# Fitting a nanobody to the strand and helices of an ABM domain

How can one binder pair with an exposed backbone, cover a nonpolar patch and accommodate charges of both signs, all within a small area? That is the problem posed by this site on an ABM domain-containing protein from Actinomycetota, where a strand carrying acidic, basic and nonpolar side chains lies beside helices and a loop.

The target sequence is: MAELQVIARHTIAEGKENETLALYPMLAEASRAEPGNVAFEVYQQVGDPRRVMIYERYASRDAFDAHRETPHFKELVLGQIVPRLADRVVESFDVAD

The starting nanobody is: QVQLQESGGGLVQAGGSLRLSCAASGSNFKSTIMGWYRQAPGKEREFVAAIERSGGPEYRDSVKGRFTISRDNAKNTVYLQMNSLKPEDTAVYYCAALRDHEGREKLYWGQGTQVTVSS

The predicted pose of the binder on its target:
């Protein structure tokens, strides 16, 4: 009933833009296939190719916890995206209905 | 503010062992994921191992069975036991932490510790 909204803000390390940006479509596709995912939308800031925001919505906090345990989170986020980031901030918000 | 302090690096012969430590300091520090990344000369930084606060470890395939990550939540410290070291493991090893504070989670990096494996 209470969904979870998640905003992830990535700053890609200078010079790593192209290789890092190529990973987000795969992450989004795999994340949308999760039973508890409601939305997974990746945006790049106009005028700044290093700034990426991910809008995520999950059916519950348990669903978000499950997202972090998936093979695609571990392989793509921890294994490939994180080492190419200068900064990463993730905020979560309970959504009232 | 969070500070990560790595230690335990050094020079070791192939086949040897090293144990890296990374202590996280700062008031009210709570980390959901801690881990190790490495960067060899002329190469990109790469994932080595990570461990969740309550979950199991994850490893890069090339280190599985040789490296063991563990954490002490009371000390906010993560360890990397590196056995059967190879020259290919030579790199600067960086500690990483995802610190959660009031629904906000931020990535922090340590300054790095050198590991050199001689043949």
């Amino acid at each position: 009933m209470a969904e979870l909204q998640v905003i992830a803000r990535h700053t890609i390390a200078e010079g790593k833009e192209n290789e890092t940006l190529a990973l987000y479509p795969m992450l989004a596709e795999a994340s949308r296939a999760e039973p508890g995912n409601v939305a997974f939308e990746v945006y790049q800031q106009v005028g700044d190719p290093r700034r990426v925001m991910i809008y995520e919505r999950y059916a519950s906090r348990d669903a978000f916890d499950a997202h972090r345990e998936t093979p695609h989170f571990k392989e793509l986020v921890l294994g490939q995206i994180v080492p190419r980031l200068a900064d990463r901030v993730v905020e979560s918000f309970d959504v009232a209905d | 503010q969070v500070q990560l302090q790595e230690s335990g690096g050094g020079l070791v012969q192939a086949g040897g062992s090293l144990r890296l430590s990374c202590a996280a300091s700062g008031s009210n520090f709570k980390s959901t994921i801690m881990g190790w990344y490495r960067q060899a000369p002329g190469k990109e930084r790469e994932f080595v191992a990570a461990i969740e606060r309550s979950g199991g470890p994850e490893y890069r395939d090339s280190v599985k069975g040789r490296f063991t990550i563990s954490r002490d939540n009371a000390k906010n410290t993560v360890y990397l036991q590196m056995n059967s070291l190879k020259p290919e493991d030579t790199a600067v090893y960086y500690c990483a932490a995802l610190r959660d504070h009031e629904g906000r989670e931020k990535l922090y990096w340590g300054q790095g510790t050198q590991v050199t494996v001689s043949s």

Every structure and outcome here comes from a computer prediction, with nothing measured at the bench. Residues are numbered sequentially along each chain, without an antibody numbering scheme.

At the start, the binder's CDR3 loop runs along the strand, its G103, E105 and L107 making backbone hydrogen bonds to the target's S92, V90 and R88. The framework covers the target's V82 and P83, while CDR1 and CDR2 face the helices. Each mutant is made from, and compared with, the incumbent, the best design so far.

## CDR1 and the middle of the strand

What follows from T to W at position 32, in CDR1? The modelled interaction gets stronger, and this mutant becomes the incumbent. T32 only grazes the target's R68, and W32 has no consistent target contact, so direct packing does not explain the gain. Elsewhere, binder E52 settles against target E69 and K74, and binder R53 pairs with target D65, while salt bridges to target R84 and K74 disappear. The tryptophan may act indirectly by shifting CDR2.

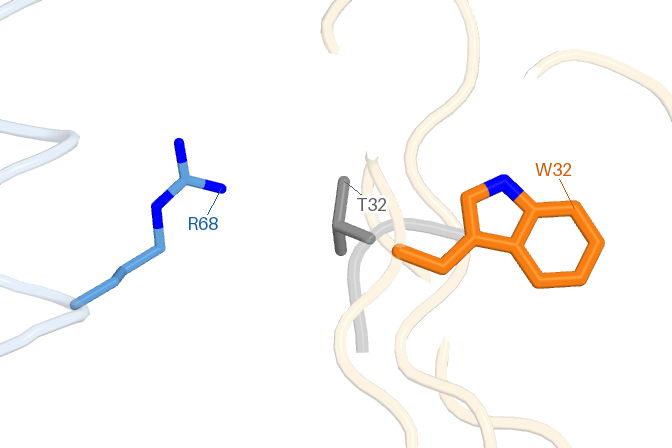
T to W at position 32, with the old side chain in gray, the new one in orange and the target's R68 in blue. Dashes in these pictures mark polar contacts in a single prediction; the text follows the consensus of the predictions, so the two can differ.

What does E to D at position 105, in CDR3, do? It makes the modelled interaction much weaker. E105 forms salt bridges with the target's R68 and R88, whereas D105 keeps only the backbone hydrogen bond to target V90. Aspartate has the same charge but is a methylene shorter, which suggests that reach matters here. The incumbent keeps its glutamate.

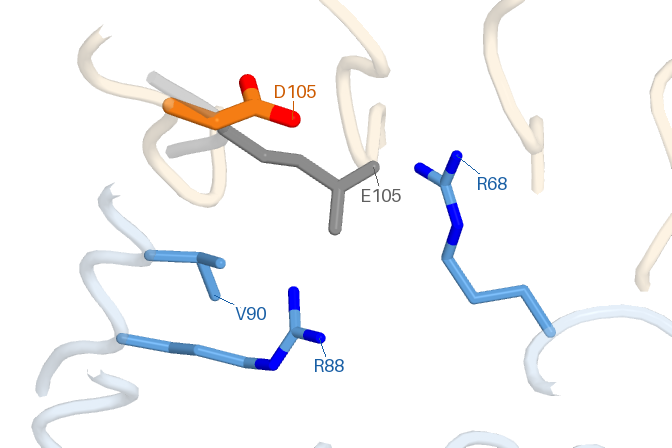
E to D at position 105, with the target's R68, R88 and V90.

## CDR2 at the helices, CDR3 along the strand

How does the binder fare with S to A at position 54, in CDR2, and L to F at position 107, in CDR3? The modelled interaction weakens, and neither replacement is kept. Alanine lacks the hydroxyl through which S54 bonds to the target's E69. F107 still rests on target V82 but loses the leucine's packing and backbone hydrogen bond with target R88. New contacts, including CDR2 salt bridges to target K74 and E69, apparently do not compensate. Either replacement could be responsible.

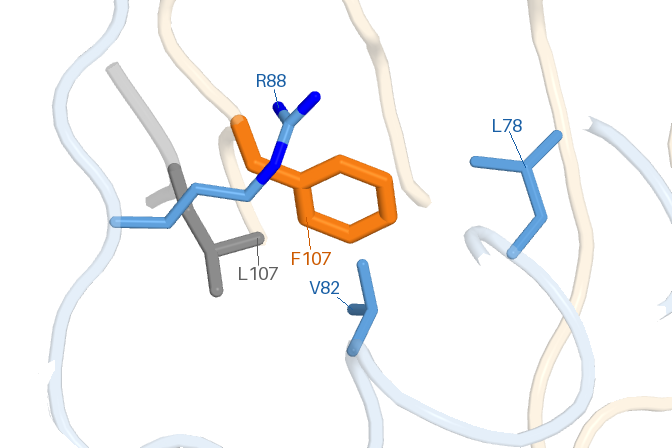
L to F at position 107, with the target's L78, V82 and R88.

What happens with E to N at position 52, in CDR2, and E to W at position 105? The modelled interaction becomes far weaker, so the incumbent stands. N52 turns a close approach of like charges with the target's E69 into a hydrogen bond, although binder S54 loses its own bond to that residue. W105 lies against target R68 and V90 and holds the backbone pairing, but cannot form salt bridges. Their loss plausibly outweighs any relief in CDR2.

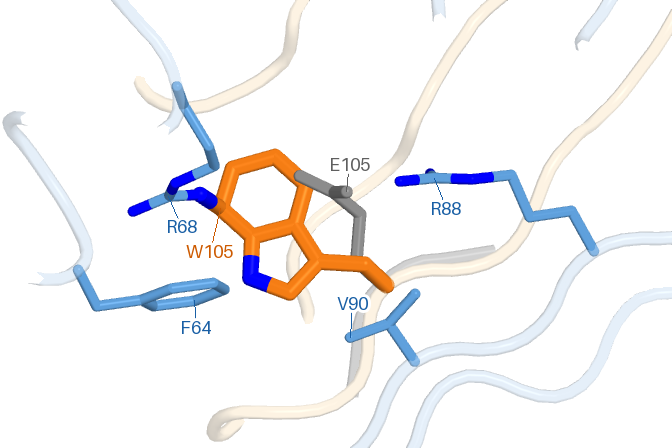
E to W at position 105, with the target's F64, R68, R88 and V90.

And if E to W at position 105 comes with E to Y at position 58, in CDR2? The modelled interaction is weaker than the incumbent's, and the pair is dropped. Y58 preserves contact with the target's K74 and packs against target E75, where the glutamate meets a like charge. W105 again gives up the arginine salt bridges. The smaller setback suggests that Y58 is a more helpful companion to W105 than N52 is, without showing that it would help alone.

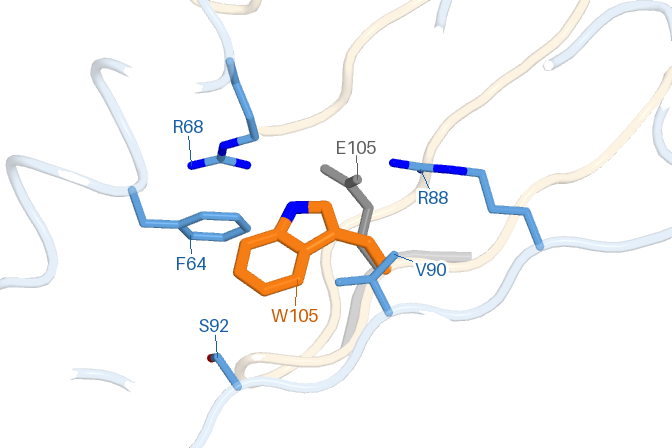
E to W at position 105, with the target's F64, R68, R88, V90 and S92.

Within CDR3, what is the effect of R to N at position 104 together with L to Y at position 107? The modelled interaction gets much weaker, and both are discarded. In the incumbent, R104 lies across the target's V89 and forms a salt bridge with target E91, while L107 sits against target V82 and R88. The mutant cannot be placed reliably on the target, so its contacts are unknown. Lost charge and added bulk are both possible causes.

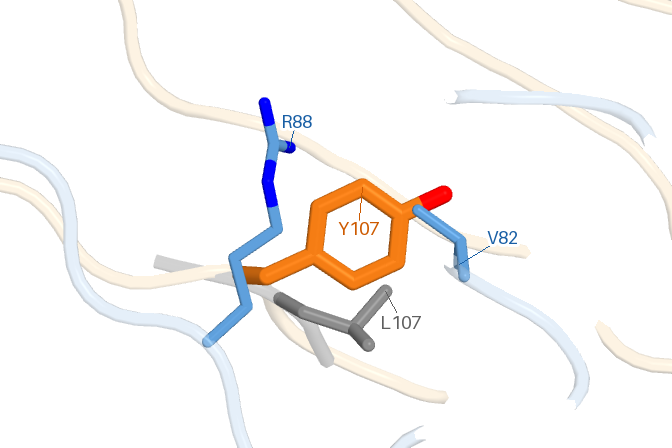
L to Y at position 107, with the target's V82 and R88.

What about A to F at position 50, in CDR2, with R to I at position 104? This mutant has a weaker modelled interaction and is set aside. A50 scarcely reaches the target's L78, whereas F50 packs against both it and target K74, although binder I33 and F47 lose their hold on L78. I104 merely brushes the strand and has no charge to offer target E91. Salt bridges appear elsewhere, but the looser strand contact, the rearranged packing or both may cost more.

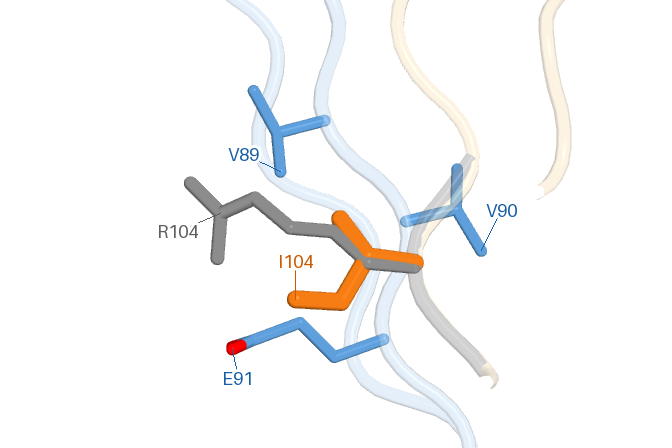
R to I at position 104, with the target's V89, V90 and E91.

How do R to S at position 53, in CDR2, and E to D at position 105 act together? They weaken the modelled interaction greatly, leaving the incumbent in place. S53 loses the arginine's salt bridge to the target's D65. This time D105 does reach target R68, but it still misses target R88. Since the aspartate alone already brings a large loss, the serine's share cannot be read from this result.

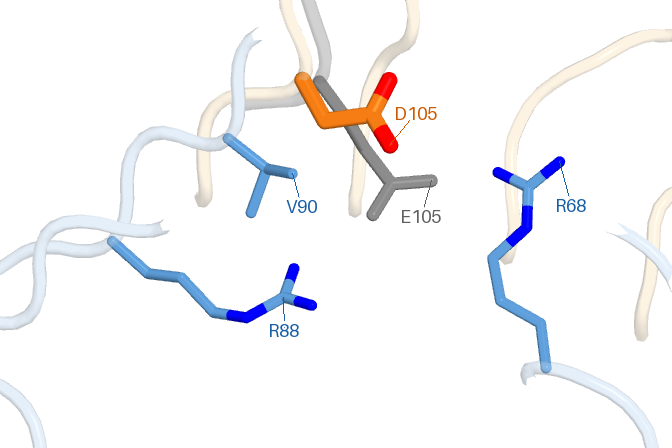
E to D at position 105, beside the target's R68, R88 and V90.

What comes of K to R at position 106, in CDR3? The modelled interaction stays about the same, and the incumbent retains K106. Either side chain forms a salt bridge with the target's D87 and leans on target V89. A long side chain ending in a positive charge seems to serve, whichever group carries that charge.

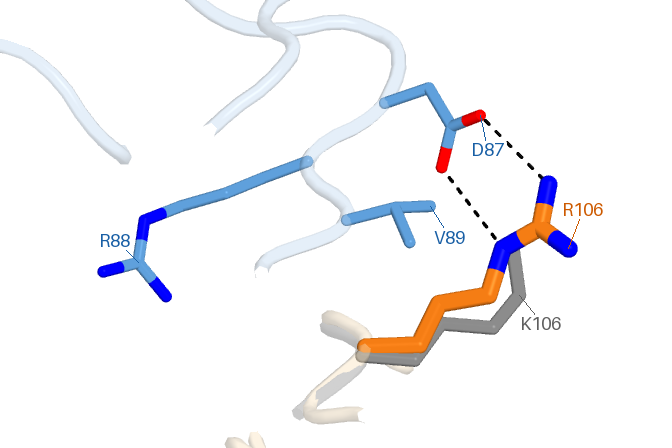
K to R at position 106, with the target's D87, R88 and V89.

## Around the target's L78, V82 and R88

What is the result of L to K at position 107? The modelled interaction is far weaker, and the lysine is rejected. No dependable arrangement of the complex emerges, so the new contacts cannot be read. The leucine sits against the target's V82 and R88, and a positive charge would plausibly be unwelcome between a nonpolar side chain and an arginine.

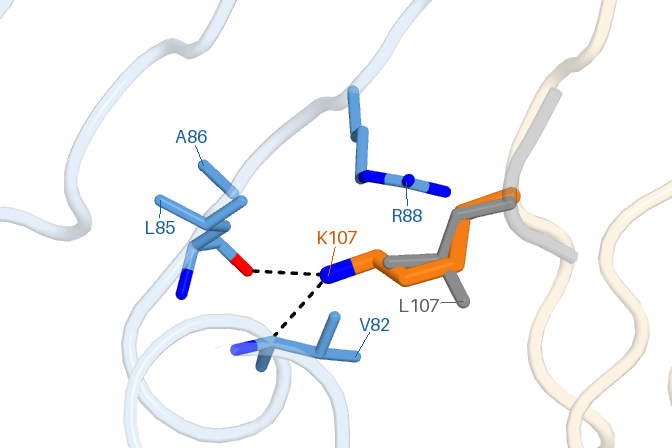
L to K at position 107, with the target's V82, L85, A86 and R88.

Where do E to S at position 58 and L to K at position 98, in CDR3, lead? The modelled interaction again gets much weaker, and neither is carried forward. In the incumbent, E58 rests against the target's K74 and L98 lightly touches target L78 and R88. The mutant's placement is too uncertain to describe. Repulsion between binder K98 and target R88 is a reasonable guess, but the serine may also contribute.

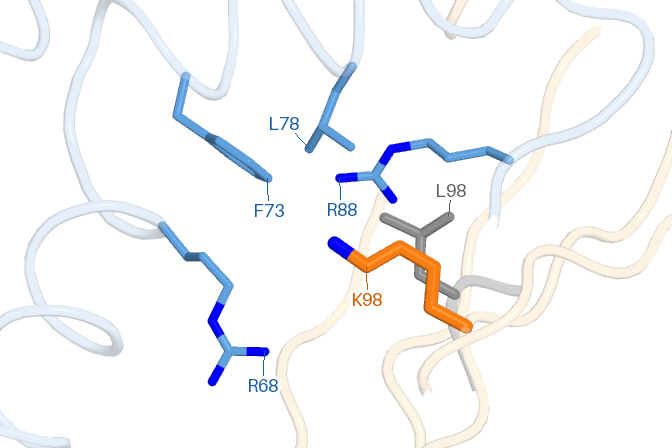
L to K at position 98, with the target's R68, F73, L78 and R88.

How does L to F at position 98 compare with the incumbent? The strength of the modelled interaction hardly moves, so L98 stays. The ring turns a glancing contact into packing against the target's L78 and V82. Meanwhile binder I33 loses contact with target L78, and binder E52 with target K74, so the gains and losses may cancel.

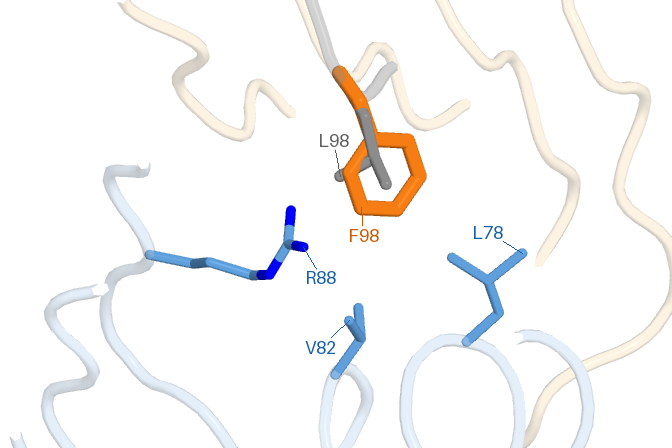
L to F at position 98, with the target's L78, V82 and R88.

What does L to V at position 107 bring? The modelled interaction weakens sharply, and the valine is not adopted. V107 still touches the target's R88 but loses the backbone hydrogen bond to it and no longer reaches target V82. Next door, binder K106 loses its salt bridge to target D87. A shorter side chain that branches near the backbone seems to unsettle this end of the strand pairing, even though it remains nonpolar.

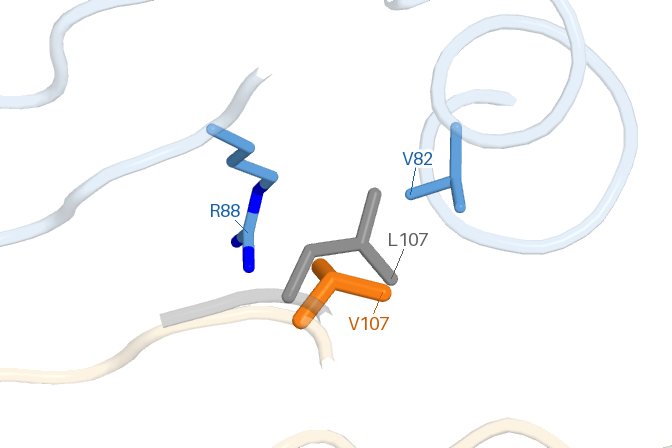
L to V at position 107, with the target's V82 and R88.

How does the complex respond to L to D at position 98? Its modelled interaction becomes much weaker, and the incumbent holds. D98 gains a salt bridge with the target's R88, but binder E105 loses its own bridge to that arginine, and binder S54 lets go of target E69. The acids may compete for one partner, and a charge near the nonpolar target L78 may be costly to strip of water. A new salt bridge need not be a net gain.

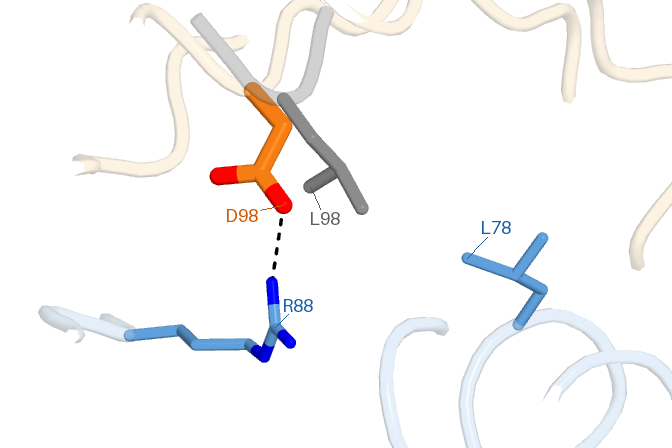
L to D at position 98, with the target's L78 and R88.

Back in CDR1, what follows from I to W at position 33? The modelled interaction is essentially unchanged, and I33 is retained. The isoleucine contacts the target's F73 and L78, while the tryptophan keeps only L78. Binder E58 regains its salt bridge to target K74 and binder W109 meets target P83, but binder F47 leaves target L78 and G79. The added bulk appears to redistribute contacts without improving the fit.

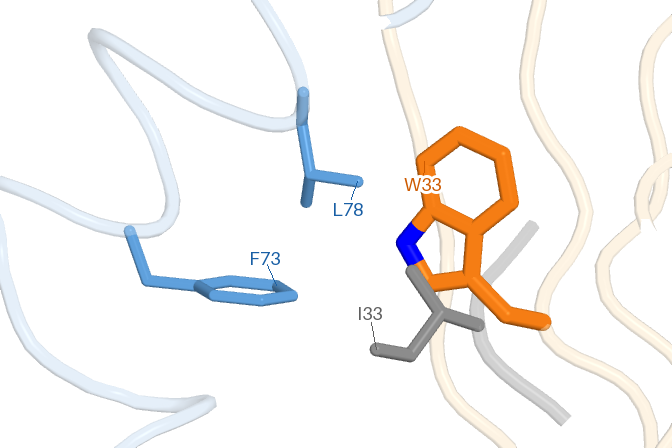
I to W at position 33, with the target's F73 and L78.

## The charged strand and the neighbouring helix

What happens with E to Y at position 105? The result is a far weaker modelled interaction, so the glutamate remains. Y105 maintains the backbone hydrogen bond to the target's V90 but forfeits the salt bridges to target R68 and R88. Aspartate, tryptophan and tyrosine all preserve that backbone bond, which points to the glutamate side chain as the missing ingredient.

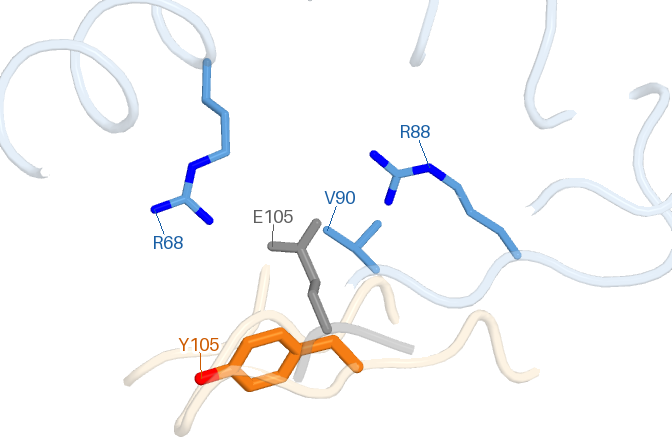
E to Y at position 105, with the target's R68, R88 and V90.

What is the effect of R to K at position 104 with L to M at position 107? The modelled interaction gets much weaker, and both replacements are dropped. K104 stays on the target's V89 but loses target E91. M107 touches target V82 but gives up the packing and backbone bond with target R88, and binder K106 parts from target D87. The blame cannot be divided, but chemically similar residues evidently need not reproduce the same contacts.

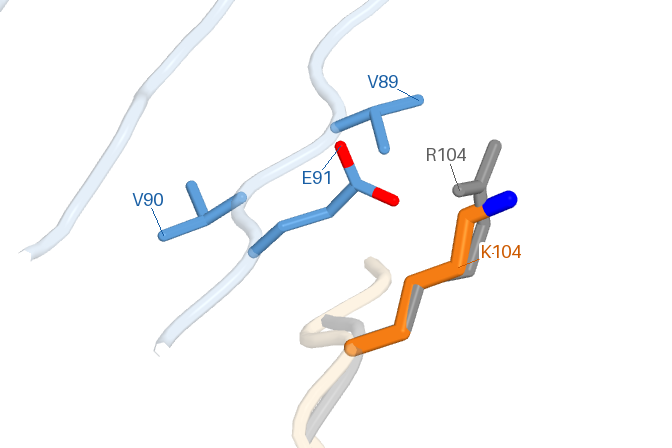
R to K at position 104, with the target's V89, V90 and E91.

How does R to L at position 53 fare? The modelled interaction is weaker, and the incumbent keeps R53. Leucine has no lasting contact with the target. It removes a positive charge from near the target's R68, but also the salt bridge to target D65, and binder F47 and E52 lose some packing. The arginine seems to be worth more than its unfavorable neighbor costs.

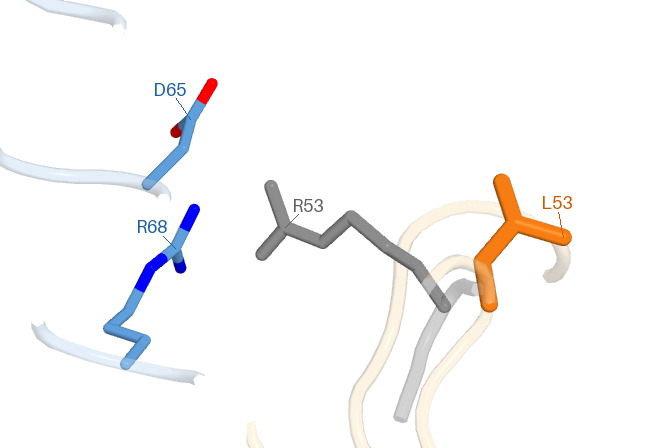
R to L at position 53, with the target's D65 and R68.

What comes of G to S at position 56, in CDR2, with L to Q at position 107? The modelled interaction gets stronger, and this mutant becomes the incumbent. Neither G56 nor S56 makes a persistent target contact. Q107 gives up the target's V82 but keeps the packing and backbone bond with target R88, and adds a further hydrogen bond to it. Binder E44 also regains its salt bridge with target R84, while some packing on target L78 and G79 is lost. A neutral amide plausibly suits the arginine, though an indirect effect of S56 cannot be excluded.

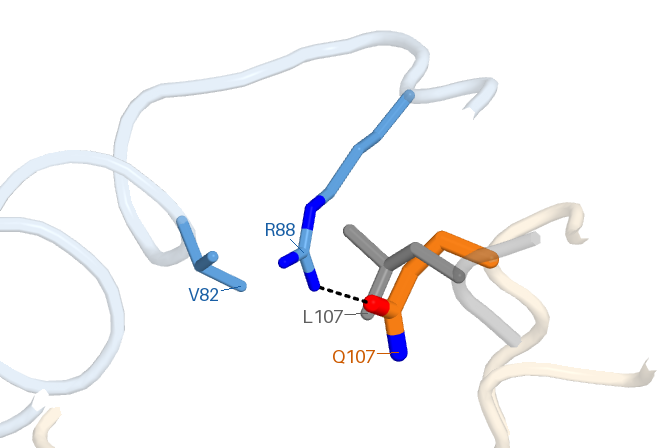
L to Q at position 107, with the target's V82 and R88.

## The whole interface

The best design combines T to W at position 32, G to S at position 56 and L to Q at position 107. Its modelled interaction is much stronger than the starting nanobody's, and its interface is predicted with confidence.

Its sequence is: QVQLQESGGGLVQAGGSLRLSCAASGSNFKSWIMGWYRQAPGKEREFVAAIERSGSPEYRDSVKGRFTISRDNAKNTVYLQMNSLKPEDTAVYYCAALRDHEGREKQYWGQGTQVTVSS

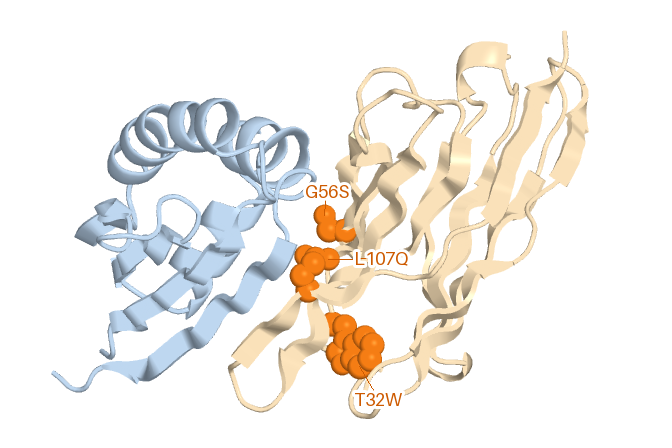
The whole final complex, with the target in pale blue, the binder in pale orange and the side chains that differ from the start as orange spheres.

What, then, does this target want from a binder? Above all, the predictions favor a CDR3 whose positions 103, 105 and 107 pair with the backbone of the target's S92, V90 and R88. Along that stretch they favor arginine at 104, glutamate at 105, and lysine or arginine at 106, complementing the target's E91, R68 and D87. At 107 they favor leucine or, alongside S56, glutamine, the residues seen to preserve the backbone bond.

Individual salt bridges deserve less trust than this overall pattern. In the best design's model, binder E105 bridges only to target R68, binder R104 packs against target E91 without a bridge, and binder R53 shows none to target D65.

Beyond the strand, the binder's aromatic Y37, F47 and W109 cover the target's L78, V82 and P83, and binder E44 pairs with target K16 and R84, although none of these framework positions is varied here. The predictions also favor tryptophan at binder position 32 and arginine at 53, and accept larger nonpolar residues at 33 and 98 without rewarding them. They disfavor a shorter or aromatic residue at 105, a charge at 98, and a positive charge or anything that breaks the backbone pairing at 107.